A nanobody against an HTH cro/C1-type domain protein from Leeuwenhoekiella sp.

Target, possibly one domain of the full protein: MRLNTDKILREIERLRWSRYRLAQEMDIANQTVYKILVSDVRKENVSYTFKTVEKFAKALSIDPKDLII

Starting nanobody: QVQLQESGGGLVQAGGSLRLSCAASGSTGNILSMGWYRQAPGKQRELVAHSISDDDLYYADSVKGRFTISRDNAKNTVYLQMNSLKPEDTAVYYCNAILEEGDRILGRYWGQGTQVTVSS

In silico complex, binder last:
Amino acid sequence: MRLNTDKILREIERLRWSRYRLAQEMDIANQTVYKILVSDVRKENVSYTFKTVEKFAKALSIDPKDLII
Amino acid sequence: QVQLQESGGGLVQAGGSLRLSCAASGSTGNILSMGWYRQAPGKQRELVAHSISDDDLYYADSVKGRFTISRDNAKNTVYLQMNSLKPEDTAVYYCNAILEEGDRILGRYWGQGTQVTVSS
């Protein structure tokens, strides 16, 4: 399971959000969100749960299946 | 309009060195993270090196010890120093970066690529 970080970044840009706003909406640490968004570029098998995907999707008002590659 | 532009590619003999540059241009943006990718003819694009910060670096096994990624924030430029080049390093090299303005994410961008050819 791979997170579509490109889509997440496009949505943040479209919404004109800061890198801190998504973490606020997800109620998790900003560095945790940032590490997920950039570390997925490095490795094919980044470990995170389906709850993490659902938190991204809820924050951005997107269908969770649209965030999985 | 934000653009990434690679430079520094060329033809070099095996064992030689090249330094690639990737400059972010436009009215915006500091480099938040960046990576170098390469694509040889008939192959898939692969990650070569990536930097989130000075302390968070990644290198592909095939380039460890030979390639060094670095950045110059004053010039909004990132570099890939390639030493001990081998013919199998021949590829088009692409820069990828996440840019920001202030604390706002601008997005992820790709450069157009620069050719590196290593002759034996």

The site spans helical stretches of the target (Asp6 to Glu13, Arg19 and Tyr20, Tyr34 to Arg42) and the loop residues Arg16 to Ser18 and Lys43, mixing charged and hydrophobic side chains. Numbering runs sequentially along each chain and follows no antibody scheme. All structures and binding effects here are computed, not measured.

Every substitution is in the binder, and "the parent" means the best design so far. At first that is the starting nanobody, which cannot be placed reliably on the target.

The first mutant carries p.Leu32Asn/p.Glu100Ile/p.Arg104Tyr, and predicted binding is impaired. CDR1 loses a hydrophobic side chain and CDR3 loses charges, but with neither design docking convincingly, no contact explains the drop.

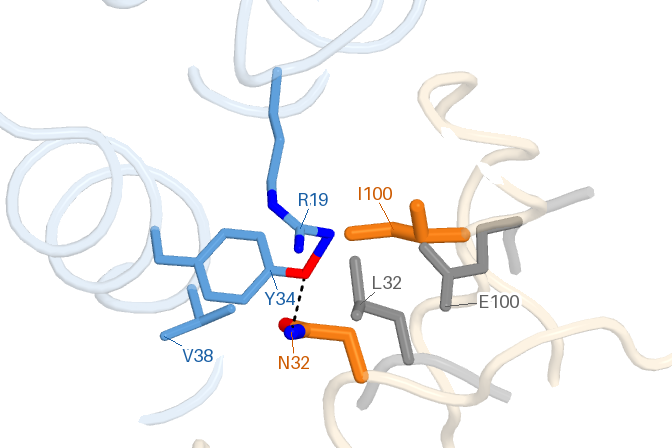
Binder p.Leu32Asn/p.Glu100Ile with target Arg19, Tyr34 and Val38, showing old side chains in gray, new ones in orange and target residues in blue. Only one of the repeated predictions is pictured each time, with dashes for its possible hydrogen bonds; a bond that most other predictions lack is treated as absent in the text.

With p.Ser33Val/p.His50Glu/p.Ile105Asn, the binder underperforms the parent in prediction. CDR1 becomes greasier, CDR2 gains an acid and CDR3 turns more polar, yet the pose stays uncertain.

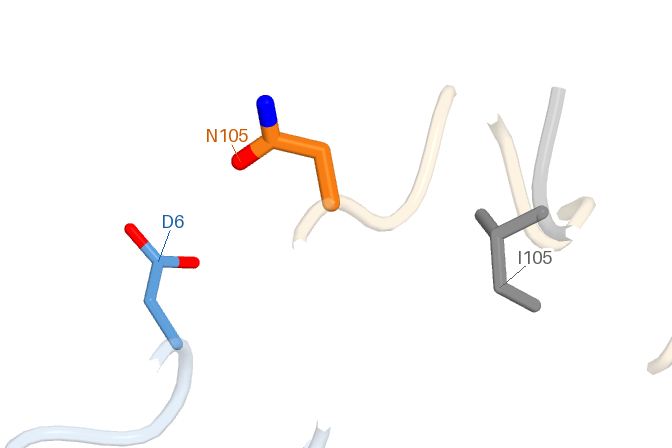
Binder p.Ile105Asn with target Asp6, the old binder overlaid on the new pose.

Grafting p.Leu57Val/p.Arg108Asn onto the parent loosens its modelled grip. This shortens a CDR2 side chain and removes a CDR3 charge, again with no trustworthy interface to interpret.

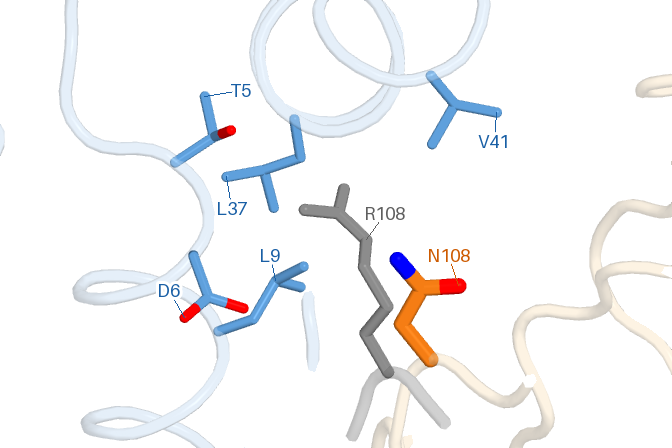
Binder p.Arg108Asn with target Thr5, Asp6, Leu9, Leu37 and Val41.

The binder is altered by p.His50Gln/p.Ile105Leu/p.Leu106Tyr, and its predicted hold weakens. Neither the CDR2 amide nor the reshaped hydrophobic pair in CDR3 settles it on the target.

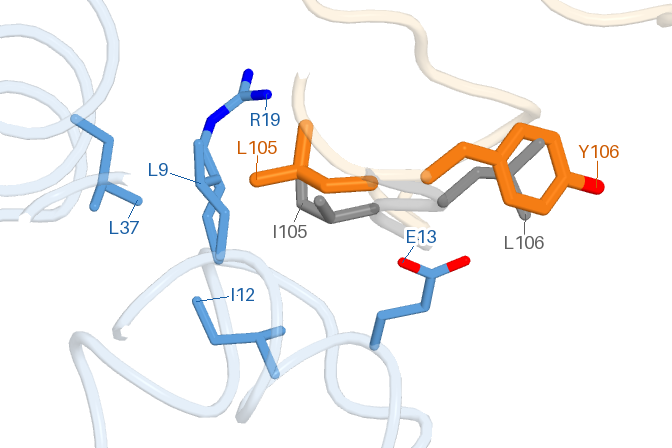
Binder p.Ile105Leu/p.Leu106Tyr with target Leu9, Ile12, Glu13, Arg19 and Leu37.

With p.His50Tyr/p.Leu57Asp/p.Arg108Thr in place, the binder is expected to bind worse. CDR2 gains a larger ring and an acid while CDR3 loses an arginine. The placement remains too doubtful to say why, and the starting sequence is still the parent.

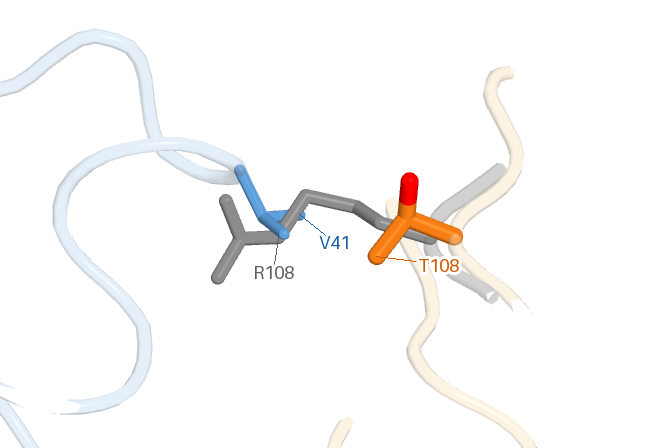
Binder p.Arg108Thr with target Val41, the old binder overlaid on the new pose.

As a result of p.Ile52Phe/p.Ser53Ile, predicted affinity increases greatly, and a well-defined complex appears. In CDR2, Phe52 lies against target Val38, Val41 and Arg42, while Ile53 rests on target Tyr34. A broad ring suits exposed valines and the aliphatic stem of an arginine, and isoleucine offers the tyrosine a nonpolar partner. Together they probably anchor the binder, though their shares cannot be separated. This mutant becomes the parent.

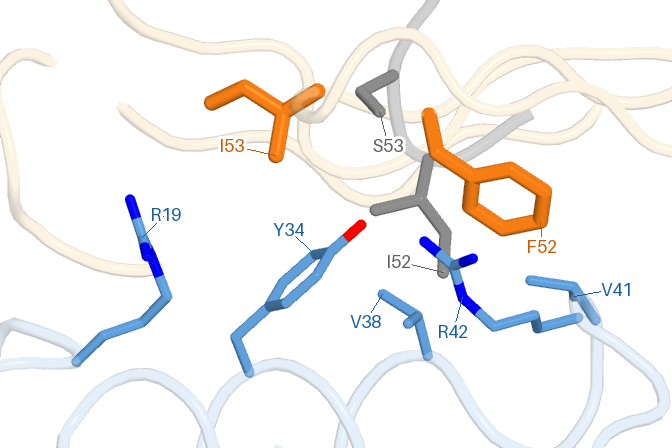
Binder p.Ile52Phe/p.Ser53Ile with target Arg19, Tyr34, Val38, Val41 and Arg42.

Changing CDR3 by p.Asp103Glu/p.Arg104Gly severely impairs computed binding, and the defined pose disappears. In the parent, Asp103 touches target Ser18, and Arg104 leans on target Arg16 despite their like charges. Glycine removes that repulsion, but it also gives up the packing and makes the loop more flexible. The longer acid at 103 may fit poorly too.

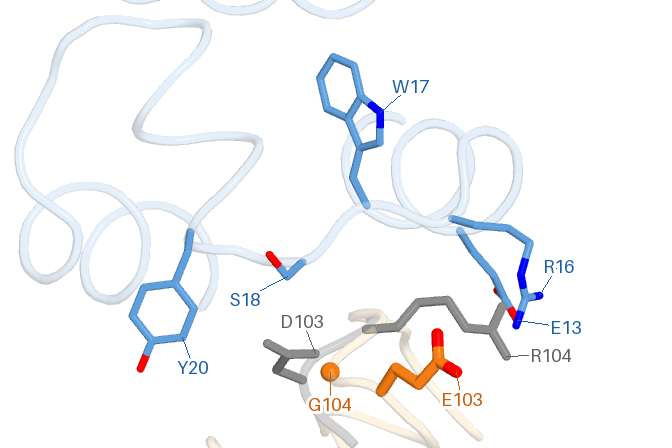
Binder p.Asp103Glu/p.Arg104Gly with target Glu13, Arg16, Trp17, Ser18 and Tyr20.

The p.Asp54Ser/p.Asp103Pro mutant falls far below the parent in prediction and has no reliable placement. The parent's Asp54, in CDR2, packs against and hydrogen-bonds to target Tyr34 and forms a salt bridge with target Arg42. Serine cannot supply that charge, while proline constrains the CDR3 backbone beside target Ser18. Either could be responsible.

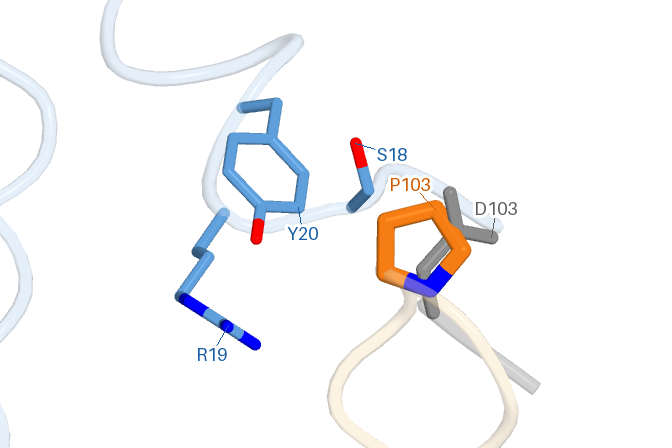
Binder p.Asp103Pro with target Ser18, Arg19 and Tyr20.

Adding p.Arg104Gly/p.Ile105Thr to the parent loosens its predicted grip, although a pose survives. Gly104 only grazes target Trp17 and Ser18. Ile105 packs against target Ile12 and Arg19 and shares a backbone hydrogen bond with Trp17, whereas Thr105 contacts and hydrogen-bonds to Arg16 instead.

Elsewhere, binder Leu32 reaches target Tyr34, and binder Glu101 pairs with Arg16 but sits near the like-charged Glu13. Binder Asp54 loses Tyr34, and Asp103 loses Ser18. The new polar contacts apparently fail to repay the lost packing. Gly104 is compatible with docking here, so it may not fully explain the earlier collapse.

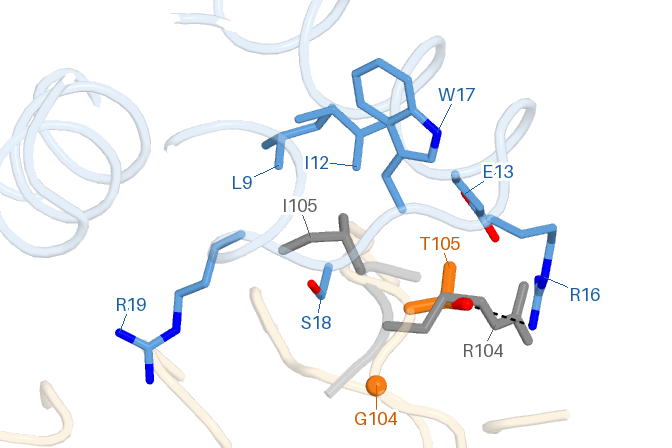
Binder p.Arg104Gly/p.Ile105Thr with target Leu9, Ile12, Glu13 and Arg16 through Arg19.

Introducing p.Thr28Val/p.Ile98Arg tightens the modelled grip. CDR1 position 28 makes no lasting contact either way. In CDR3, Ile98 touches target Leu9, while Arg98 forms salt bridges with target Glu13 and Asp40, packs on Leu37 and hydrogen-bonds to its backbone. A long, basic side chain suits a hydrophobic patch edged by acids, making Arg98 the likelier contributor.

Binder Leu32 also gains target Leu37, and Ile105 gains packing on Trp17 and Ser18. Binder Leu47 leaves target Lys43, and Arg108 loses its salt bridge to Asp6. Both substitutions go into the new parent.

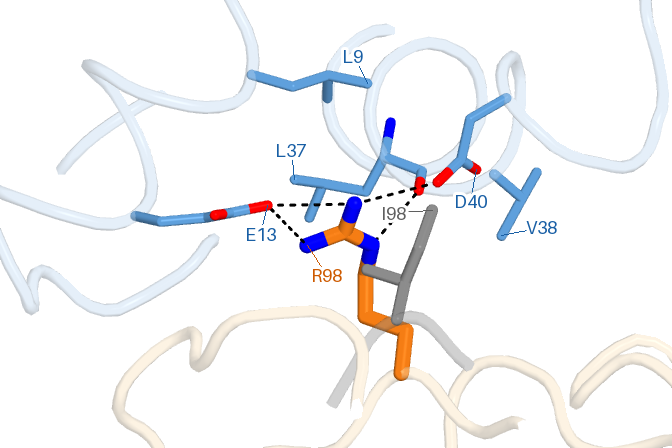
Binder p.Ile98Arg with target Leu9, Glu13, Leu37, Val38 and Asp40.

With p.Leu32Ile/p.Leu106Phe in place, binding is expected to be far worse, and the pose becomes uncertain. The parent's Leu32 contacts target Arg19 and Leu37, and its Leu106 rests on target Arg16. Isoleucine branches closer to the backbone and phenylalanine is bulkier, so either could upset the fit while remaining hydrophobic.

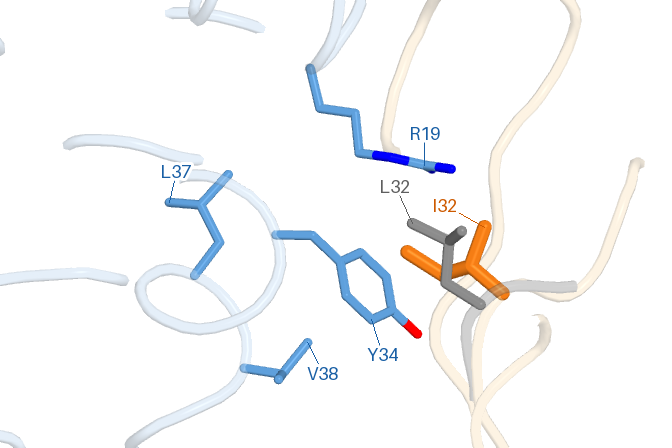
Binder p.Leu32Ile with target Arg19, Tyr34, Leu37 and Val38.

Following p.Ser33Met/p.Asp54Met, predicted affinity drops steeply and docking is unreliable. Ser33 only brushes target Val38, and methionine may be too long there. Met54 cannot reproduce the aspartate's hydrogen bond to target Tyr34 or its salt bridge to Arg42. Both Asp54 replacements accompany large losses, which suggests the acid matters, though neither comes alone.

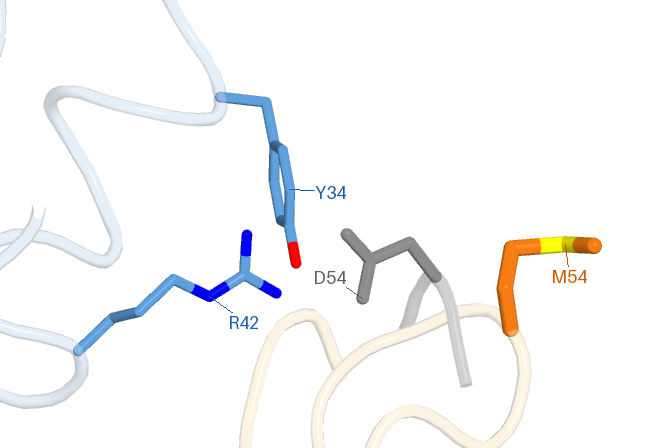
Binder p.Asp54Met with target Tyr34 and Arg42, the mutant overlaid on the parent's pose.

The binder is changed by p.Glu100Ala/p.Arg108Ile, and computed binding suffers badly, with no dependable pose. In the parent's CDR3, Glu100 packs and forms a salt bridge with target Arg19, while Arg108 pairs with target Asp40 and touches Val41. Nonpolar replacements cannot keep either ion pair, a plausible reason for the loss.

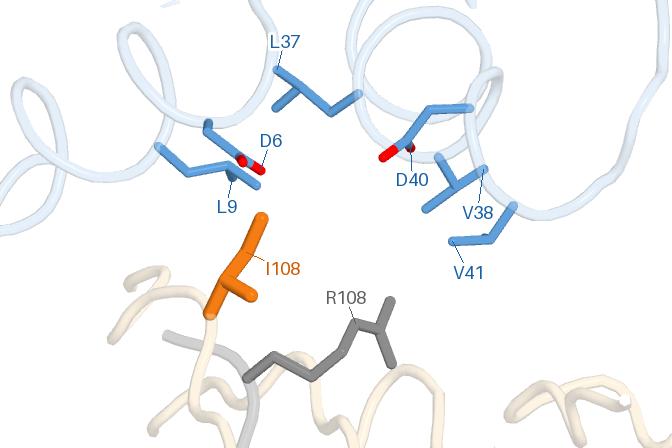
Binder p.Arg108Ile with target Asp6, Leu9, Leu37, Val38, Asp40 and Val41.

The p.Leu32Tyr/p.Ser33Phe mutant is predicted to trail the parent by a wide margin and no longer docks convincingly. Leu32 lies against target Arg19 and Leu37, with Ser33 just reaching Val38. Adjacent aromatic rings may be more than this part of the interface can accommodate.

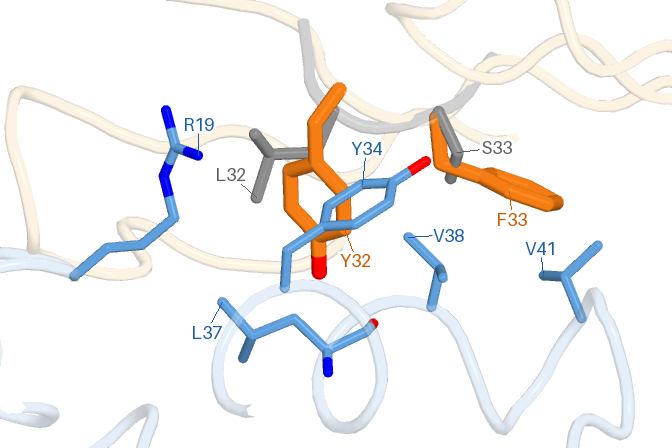
Binder p.Leu32Tyr/p.Ser33Phe with target Arg19, Tyr34, Leu37, Val38 and Val41, the mutant overlaid on the parent's pose.

Grafting p.Leu32Ile/p.Arg104Gly/p.Leu106Phe onto the parent greatly loosens its modelled grip and leaves the pose unresolved. It changes Leu32, which touches target Arg19 and Leu37, along with Arg104 and Leu106, which both rest on target Arg16. Adding glycine evidently does not rescue the Ile32 and Phe106 combination.

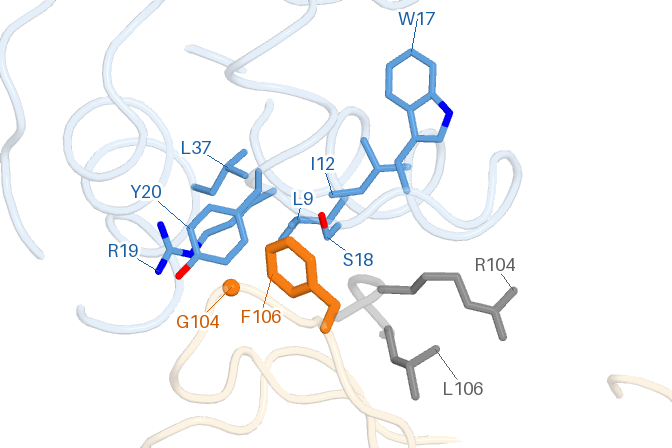
Binder p.Arg104Gly/p.Leu106Phe with target Leu9, Ile12, Trp17 through Tyr20 and Leu37.

The binder is altered by p.Asn30Asp/p.Ser33Val/p.Leu106Phe, and its predicted hold tightens. In CDR1, Asn30 hardly reaches target Arg19, but Asp30 forms a salt bridge with it, and Val33 turns a glancing touch on Val38 into real packing. Where Leu106 rests on target Arg16, Phe106 settles among Leu9, Ile12, Glu13 and Leu37, a largely nonpolar surface suited to a ring, and makes a backbone hydrogen bond with Trp17.

Binder Leu32 trades target Leu37 for Tyr34, and CDR2 residues Asp56 and Tyr58 gain packing on target Arg42 and Lys43, respectively. Binder Arg98 loses its Glu13 salt bridge and Leu37 packing. All three substitutions are kept, and none can take sole credit.

Phe106 is tolerated here, which points to Ile32 as the likelier problem in the earlier mutants carrying both. Val33 also appears in an early losing mutant, so its value may depend on the rest of the sequence.

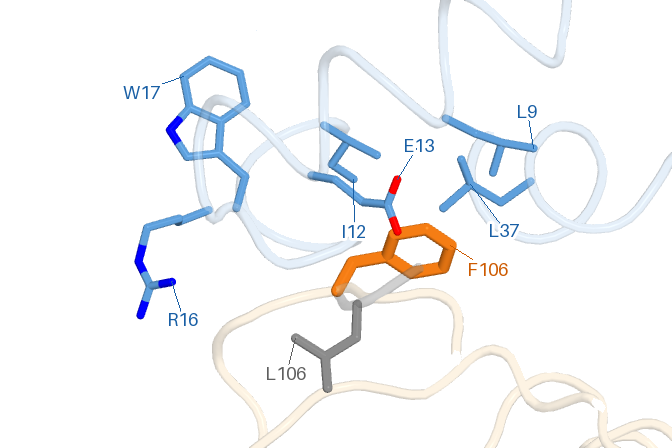
Binder p.Leu106Phe with target Leu9, Ile12, Glu13, Arg16, Trp17 and Leu37.

That mutant is the best overall, with a confidently modelled interface and far better predicted binding than the start. It carries p.Thr28Val/p.Asn30Asp/p.Ser33Val/p.Ile52Phe/p.Ser53Ile/p.Ile98Arg/p.Leu106Phe.

Final nanobody: QVQLQESGGGLVQAGGSLRLSCAASGSVGDILVMGWYRQAPGKQRELVAHSFIDDDLYYADSVKGRFTISRDNAKNTVYLQMNSLKPEDTAVYYCNARLEEGDRIFGRYWGQGTQVTVSS

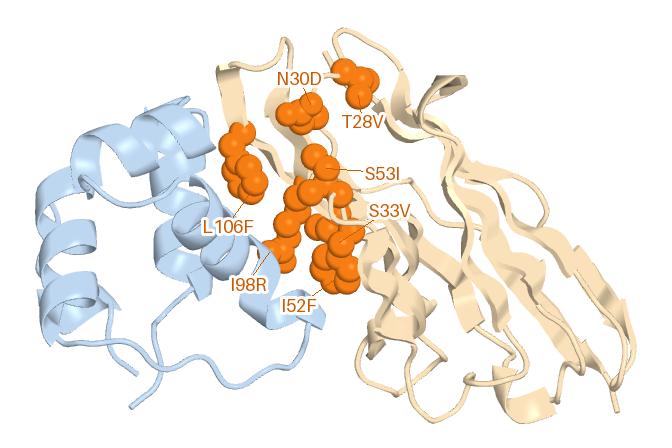
The final complex, with the target in pale blue, the binder in pale orange and side chains that differ from the start as orange spheres.

For this target, the predictions favor covering two hydrophobic patches. One takes binder Phe52 and Ile53 across target Tyr34, Val38 and Val41, the pair that brings the largest gain, supported by Leu32 and a compact Val33. The other takes an aromatic at binder position 106 against target Leu9, Ile12 and Leu37. Nearby, CDR3 makes backbone hydrogen bonds from positions 104 and 106 to target Ser18 and Trp17, while Ile105 packs on Arg16.

Around those patches, the models favor complementary charges: binder Asp30 and Glu100 for target Arg19, Asp54 and Asp56 for Arg42, Arg98 for Asp40, and Arg108 for Asp6 and Glu13. They argue against neutralizing binder positions 54, 100 or 108, replacing Leu32, putting bulk at 33, or disturbing Asp103 through Ile105. Each warning rests on combined substitutions, so it is firmer for the combination than for any single position.